How can one small protein cover a surface whose chemistry changes from patch to patch? This site on the APSES-type helix-turn-helix domain of StuA, from Emericella nidulans, mixes exposed strands and nonpolar loop residues with clusters of acidic and basic side chains. A binder has to suit each patch while holding its own fold.

Target sequence: RVTATLWEDEGSLCYQVEAKGVCVARREDNGMINGTKLLNVAGMTRGRRDGILKSEKVRNVVKIGPMHLKGVWIPFDRALEFANKEKITDLLYPLFVQHISNLLYHP

Starting minibinder, 77 residues: MSKMERFREFKRSEFRRLLRRLRESGGSPRFLIRDYLINMKWHYLAFMTDEDDDDAFFDGEESSQERRARERRERQQ

Predicted structure:
């Protein structure tokens, strides 16, 4: 259920979890989570999602690369707050486990 | 550029990246191929959710990628 890939452009492992047909990723190096995809799991419209993400003080915008990694990346704590508020934390649970590498799927 | 054209460009770019990594790596081709396939799977999933396109997302905001490119140019004097 959890996969990991090398995000070469950023020099970090990147963990992926799927919820409601949306891939939500967490980067290993700083714990940031793709807030765009996270809010998509919550079912937000683009306008509402973008408005929320524009008000984040700490964010990184990714415009180039794999589509599942594009978007606005936000700090781990902020992503968790949004997940709790939108009541989707259980859907994304592995993403918020401290040692996510222990959950990697090994085919 | 259309969404389909961007998807095709991504596929070409990732294939080139895989070939480069295989050429440069003394390690396991199996890991590199698996990594490529996982990225293609997740990219396809994102493609099927049409609200993930961020081209007009934050008009005028510099991405982290664009910032790094600008900083490199400025260091070249």
């Amino acid at each position: 259920r959890v996969t990991a890939t090398l995000w070469e452009d950023e020099g970090s492992l990147c963990y992926q979890v799927e919820a409601k047909g949306v891939c939500v990723a967490r980067r290993e190096d700083n714990g940031m989570i793709n807030g765009t995809k996270l809010l998509n799991v919550a079912g937000m419209t683009r306008g509402r999602r973008d408005g929320i993400l524009k008000s984040e003080k700490v964010r990184n915008v990714v415009k180039i690369g794999p589509m599942h990694l594009k978007g606005v990346w936000i700090p781990f704590d902020r992503a968790l707050e949004f997940a709790n508020k939108e009541k989707i934390t259980d859907l994304l649970y592995p993403l918020f486990v401290q040692h996510i590498s222990n959950l990697l799927y090994h085919p | 550029m259309s969404k389909m054209e961007r998807f095709r460009e991504f596929k070409r770019s990732e294939f080139r990246r895989l070939l480069r990594r295989l050429r440069e790596s003394g390690g396991s081709p199996r890991f590199l191929i698996r990594d490529y396939l996982i990225n293609m799977k997740w990219h396809y999933l994102a493609f099927m959710t049409d609200e993930d396109d961020d081209d007009a997302f934050f008009d005028g905001e510099e991405s982290s990628q664009e910032r790094r490119a600008r900083e490199r140019r400025e260091r070249q004097q």

All structures and binding effects described here are computed, and none is measured. Each variant is compared with the parent, meaning the best design so far.

Q: I'm deciding whether to order the W42L, F47M variant. Is it predicted to bind better or worse than the parent?

A: Neither; predicted binding is about the same, and the parent stays. In the binder's second helix, L42 keeps tryptophan's packing against target Q16, C23 and H68, but loses its hydrogen bonds and its reach to T3 and E18. M47 rests on target M67, as the phenylalanine does. Those hydrogen bonds appear dispensable.

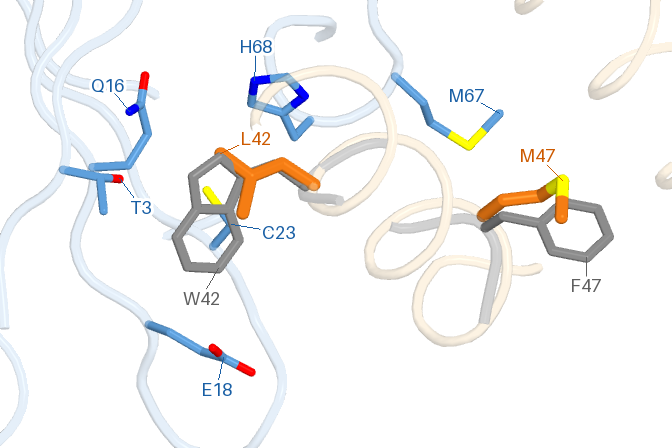
W42L and F47M near target T3, Q16, C23, M67 and H68, with old side chains gray, new ones orange and target residues blue. Throughout, dashed lines are the polar contacts of just the one model drawn; the description keeps to bonds found in a majority of the models.

Q: Do W42V and D53S impair predicted binding?

A: Yes, severely, and both are discarded. The variant cannot be placed reliably on the target. Binder loop residue D53 has no steady partner in the parent, whereas W42 is extensively engaged. Valine may be too short to fill a space that leucine still can, though D53S could contribute.

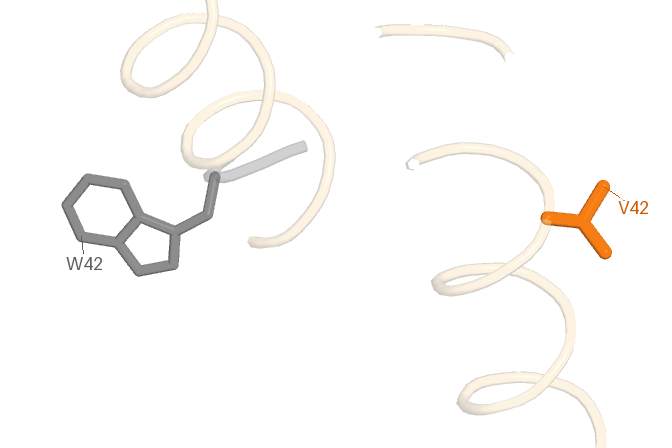
W42V, with the old binder laid onto the new pose and no target residue close enough to draw.

Q: Predicted gain, loss or no change from A46H and S64L?

A: No real change, so neither is kept. H46, in the second helix, adds target K37 to alanine's partners M67 and H68. L64, in the third, retains a backbone hydrogen bond to target V61 and adds packing against W7, E10, N60 and V62. However, the binder shifts and its W42 loses hydrogen bonds, so gains and losses may cancel.

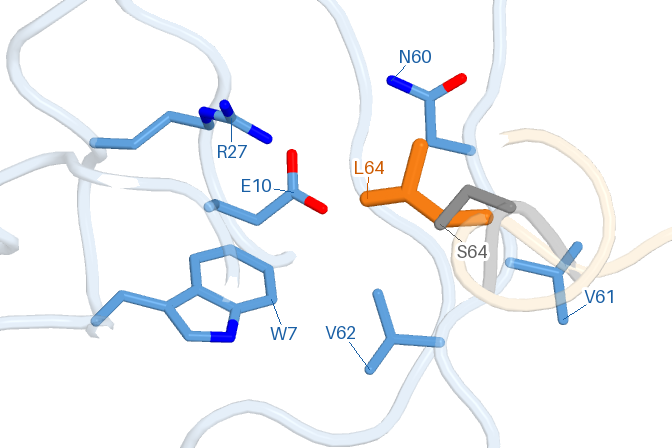
S64L beside target W7, E10, N60, V61 and V62.

Q: Should I expect the F10S, R68Q variant to bind better or worse than the parent?

A: Far worse; predicted binding drops sharply, and the parent stands. In the parent, F10 in the first helix lies against target P66, and R68 in the third forms a salt bridge with target E10. The variant has no dependable bound structure. Losing the ring, the charge or both could be responsible.

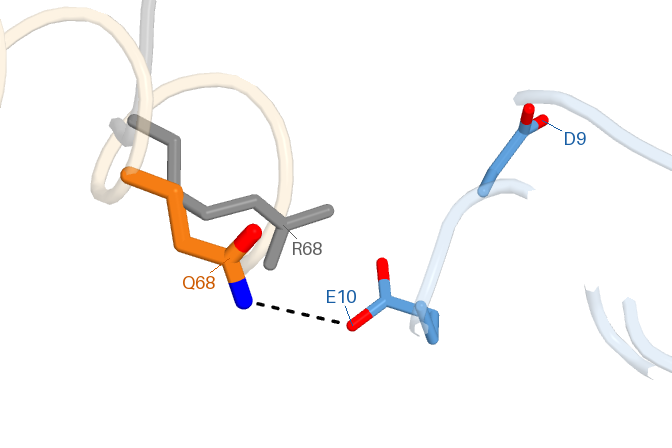
R68Q near target D9 and E10.

Q: Are R17Y and A56D expected to impair binding?

A: Yes, greatly, so neither goes forward. R17 in the parent's first helix pairs with target E8 and D9, while its loop residue A56 only grazes target R46. Tyrosine cannot make those salt bridges, but with the variant's placement uncertain, lost charge, added bulk and the new aspartate all remain possible causes.

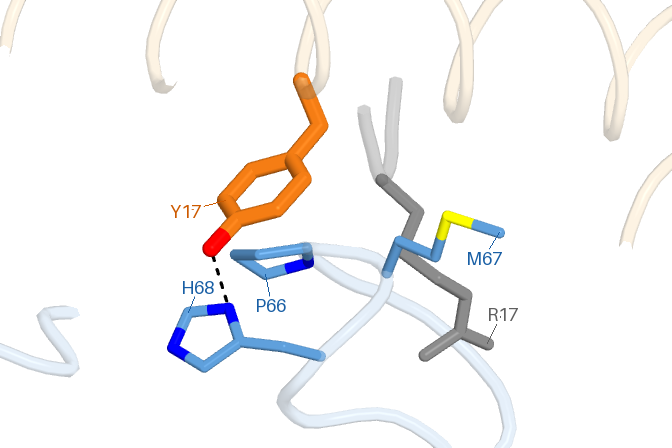
R17Y, with the old binder laid onto the new pose, near target P66, M67 and H68.

Q: Do the predictions give a gain, a loss or no change for D54Y and A56E?

A: A loss, and the parent is retained. Both original loop residues merely brush target R46, and the variant settles into no convincing position. Such faint contacts do not explain the result.

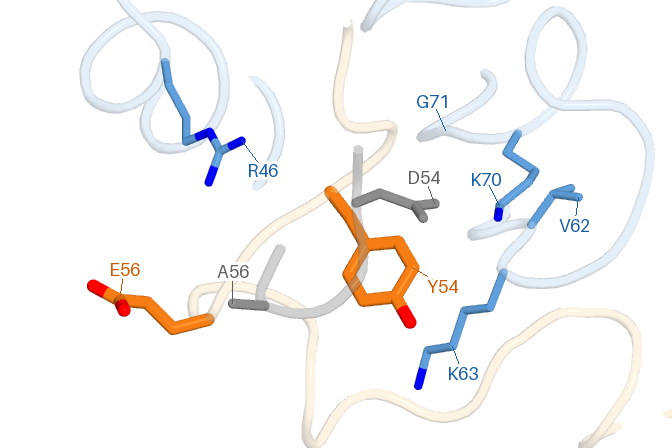
D54Y and A56E with target R46, K63 and K70.

Q: If I order the N39T, T49R variant, is it predicted to bind better or worse?

A: Far better, and it becomes the parent. Both replacements lie in the second helix. T39 packs against target P66, whereas N39 meets target T5. R49 lies along target G21 and V22, where threonine hardly reaches G21. Threonine's methyl group at 39 and arginine's long chain at 49 plausibly improve the fit, but their contributions cannot be separated.

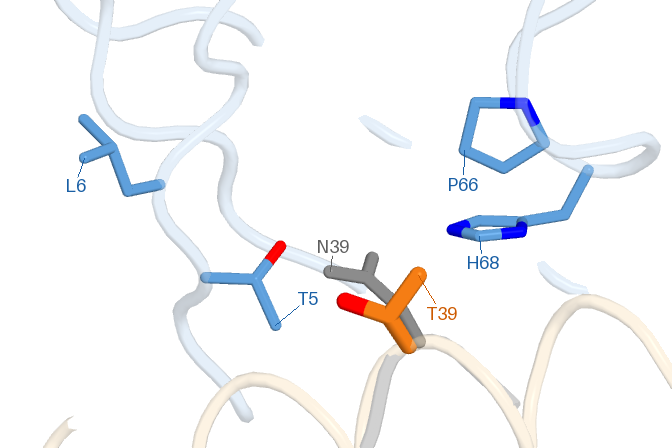
N39T among target T5, L6, P66 and H68.

Q: Do F10R and R34E weaken modelled binding?

A: Yes, heavily, and both are rejected. No reliable complex emerges. The parent's F10 covers target G65 and P66, while its R34, in the second helix, only skims target P107. Both variants that replace F10 fare badly, suggesting that this patch prefers a nonpolar ring, although each carries a second replacement.

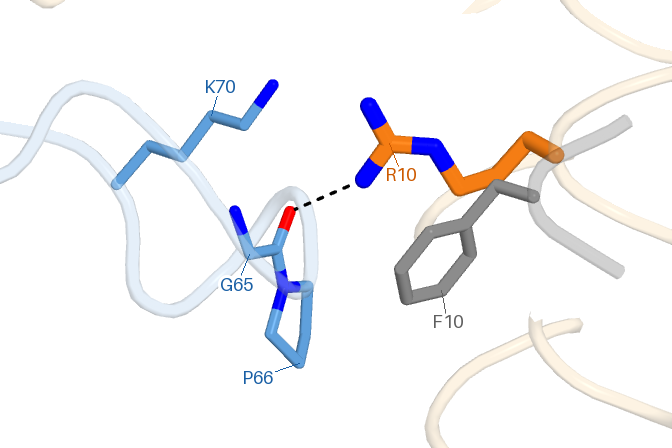
F10R near target G65, P66 and K70.

Q: Gain, loss or no change in computed binding from D35L, D59E and S64Y?

A: A large loss, so the parent stays. In the second helix, L35 touches target A4 and L6 but cannot reproduce aspartate's hydrogen bond to the L6 backbone. Binder loop position 59 loses its backbone hydrogen bond to target K63. Y64 keeps the bond to target V61 and adds others to E10 and R27. The lost bonds may matter more than the new ones, or the tyrosine may be too bulky.

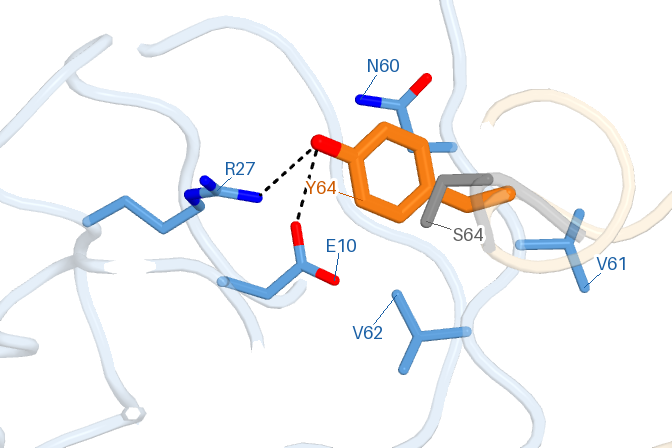
S64Y with target E10, R27, N60, V61 and V62.

Q: Is the F57E, E61Y variant expected to bind better or worse than the parent?

A: Worse; predicted binding drops, and it is set aside. In the binder's loop, F57 rests against target D50 and K54, while E57 pairs with target R46 but brings a negative charge close to D50. Y61 gains packing and a hydrogen bond to target D50, giving up salt bridges to K54 and R59. Poorer charge matching is a plausible cause.

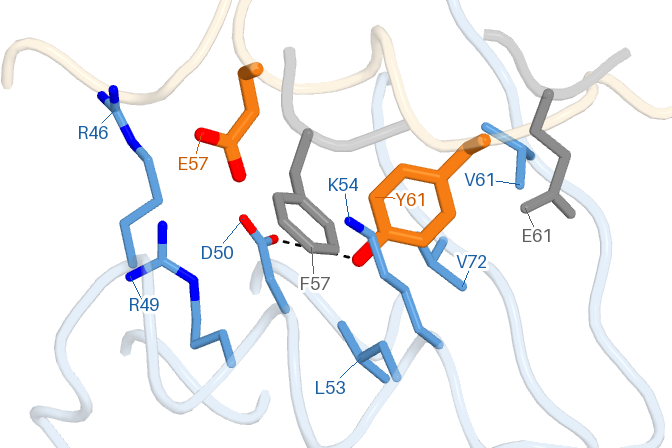
E61Y and F57E near target R46, D50, L53, K54 and V61.

Q: Do F47M, D55E and S64E impair predicted binding?

A: No, they improve it, and all three enter the new parent. M47 keeps the contact with target M67. In the loop, E55 preserves the salt bridge to target K70 and now also packs against that lysine. E64 has only light contact with target N60 and V61, in place of serine's backbone hydrogen bond. Elsewhere, binder E51 gains contact with target M67, and binder D53 with target R46. The loop may sit better, but no single replacement clearly explains the gain.

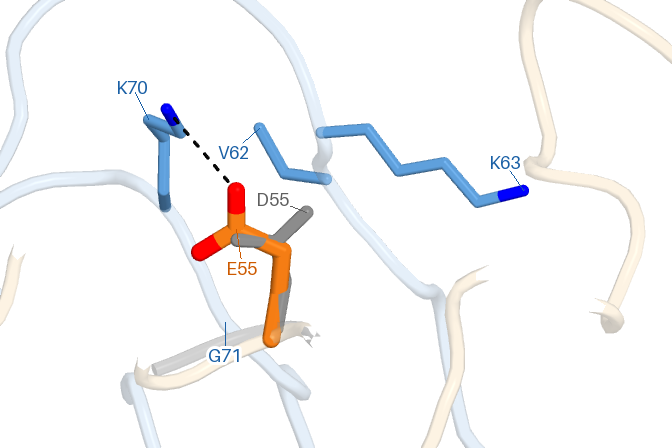
D55E beside target V62, K63, K70 and G71.

Q: Predicted gain, loss or no change from R21L, E55L and A56D?

A: Essentially no change, and the parent remains. L21, in the first helix, gives up a salt bridge to target E8. L55 gives up one to target K70 but still packs there, and binder position 56 still has no steady partner. New packing of binder F31 against target A4, T5 and L6 may compensate. Tolerance of A56D here hints that R17Y drives the earlier loss, though the parents differ.

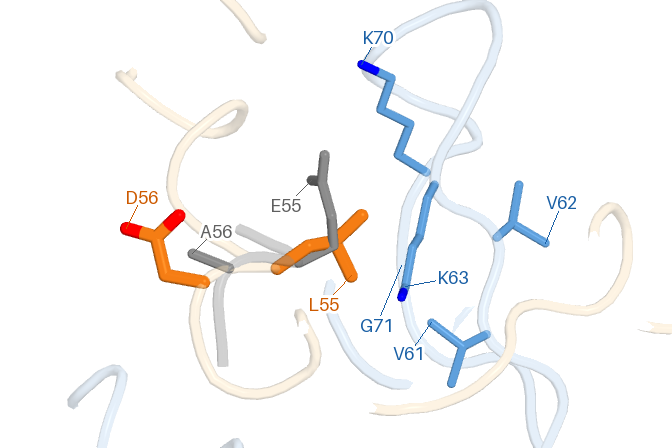
E55L and A56D near target K63, K70 and G71.

Q: I'm considering the D35S, E55D variant. Is its predicted binding better or worse than the parent's?

A: Slightly better, so it takes over as parent. S35 retains aspartate's packing against target T5 and its hydrogen bond to the L6 backbone, suggesting that a small polar group suffices. D55 restores the starting residue and keeps the salt bridge to target K70. Other contacts shift in both directions, leaving the source of this small gain unclear.

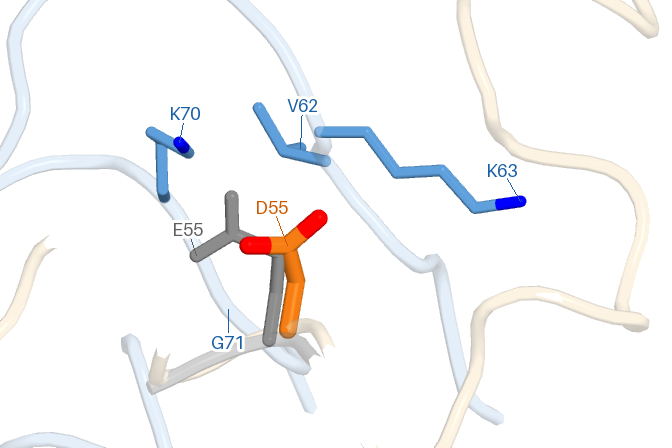
E55D beside target V62, K63, K70 and G71.

Q: Are R21M, R34L and F58L predicted to impair binding?

A: Yes, and none is carried forward. M21 loses the salt bridge to target E8, and L34 loses a hydrogen bond to the backbone of target Y105. In the loop, L58 still meets target D50, L53 and K54 but no longer reaches V61 and V72. Leucine probably fills this partly nonpolar patch less well than phenylalanine, though all three replacements may contribute.

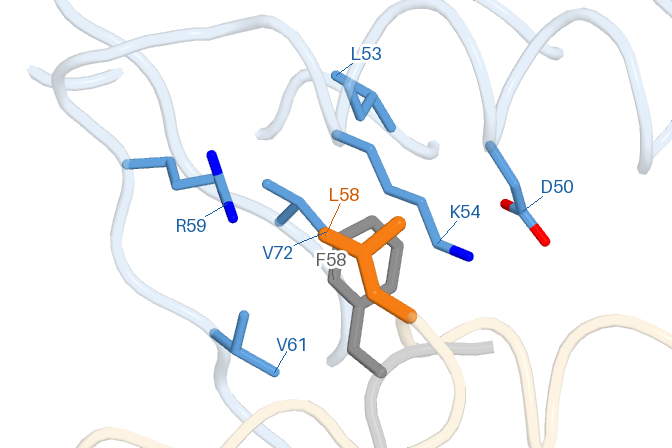
F58L among target D50, L53, K54, R59, V61 and V72.

Q: Gain, loss or no change in modelled binding from R17H, I38L and F57N?

A: No appreciable change, so the parent is kept. H17 stays against target E8 without arginine's salt bridge to D9, while binder R20 picks up a bridge to target E8. L38, in the second helix, covers target T3 and T5 as isoleucine does. N57 loses the ring's contacts with target D50 and K54. Neither arginine at 17 nor a ring at 57 seems essential in this setting.

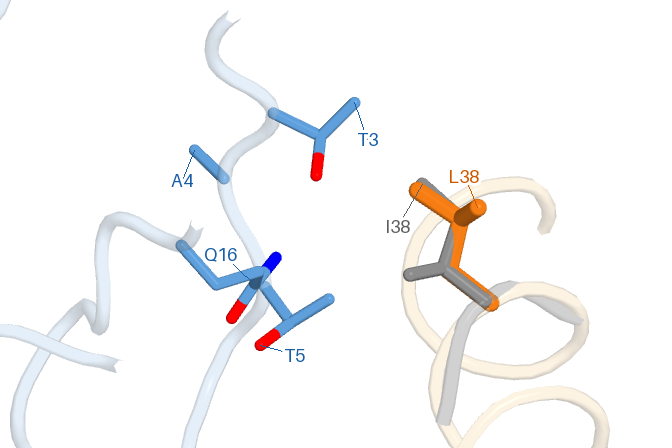
I38L against target T3, A4, T5 and Q16.

The best design overall carries D35S, N39T, F47M, T49R and S64E, and is predicted to bind far better than the start.

Final sequence: MSKMERFREFKRSEFRRLLRRLRESGGSPRFLIRSYLITMKWHYLAMMRDEDDDDAFFDGEESEQERRARERRERQQ

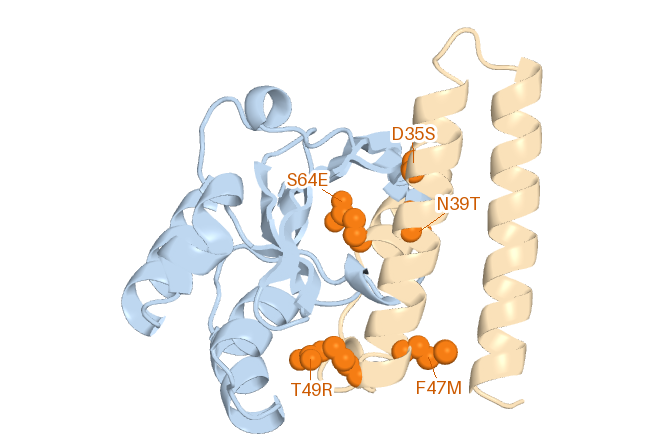
The whole final complex, with the target pale blue, the binder pale orange and side chains that differ from the start as orange spheres.

The predictions favor a binder whose second helix spans the target's strands and its P66 to H68 patch. That helix does best with a sizeable nonpolar residue at 42, tryptophan or leucine, and nonpolar packing at 38 and 47. It also favors a small hydrogen-bonding side chain at 35, and threonine at 39 together with arginine at 49, the pair with the largest predicted gain.

On either side, the favored designs keep phenylalanine at binder positions 10 and 58, the first over target P66 and the second against target L53, V61 and V72. Acidic binder residues at 54, 55 and 61 meet the target's lysines and arginines, while binder arginines at 17, 21 and 68 face target E8, D9 and E10, although some of these charges can be spared.

The predictions argue against valine at binder position 42, polar residues at 10, tyrosine at 17, leucine at 35 or 58, and trading the acid at 61 for one beside target D50. Each caution is an inference from replacements made in combination. Extra contacts alone are a poor guide, since a variant can add several and still be predicted to bind worse.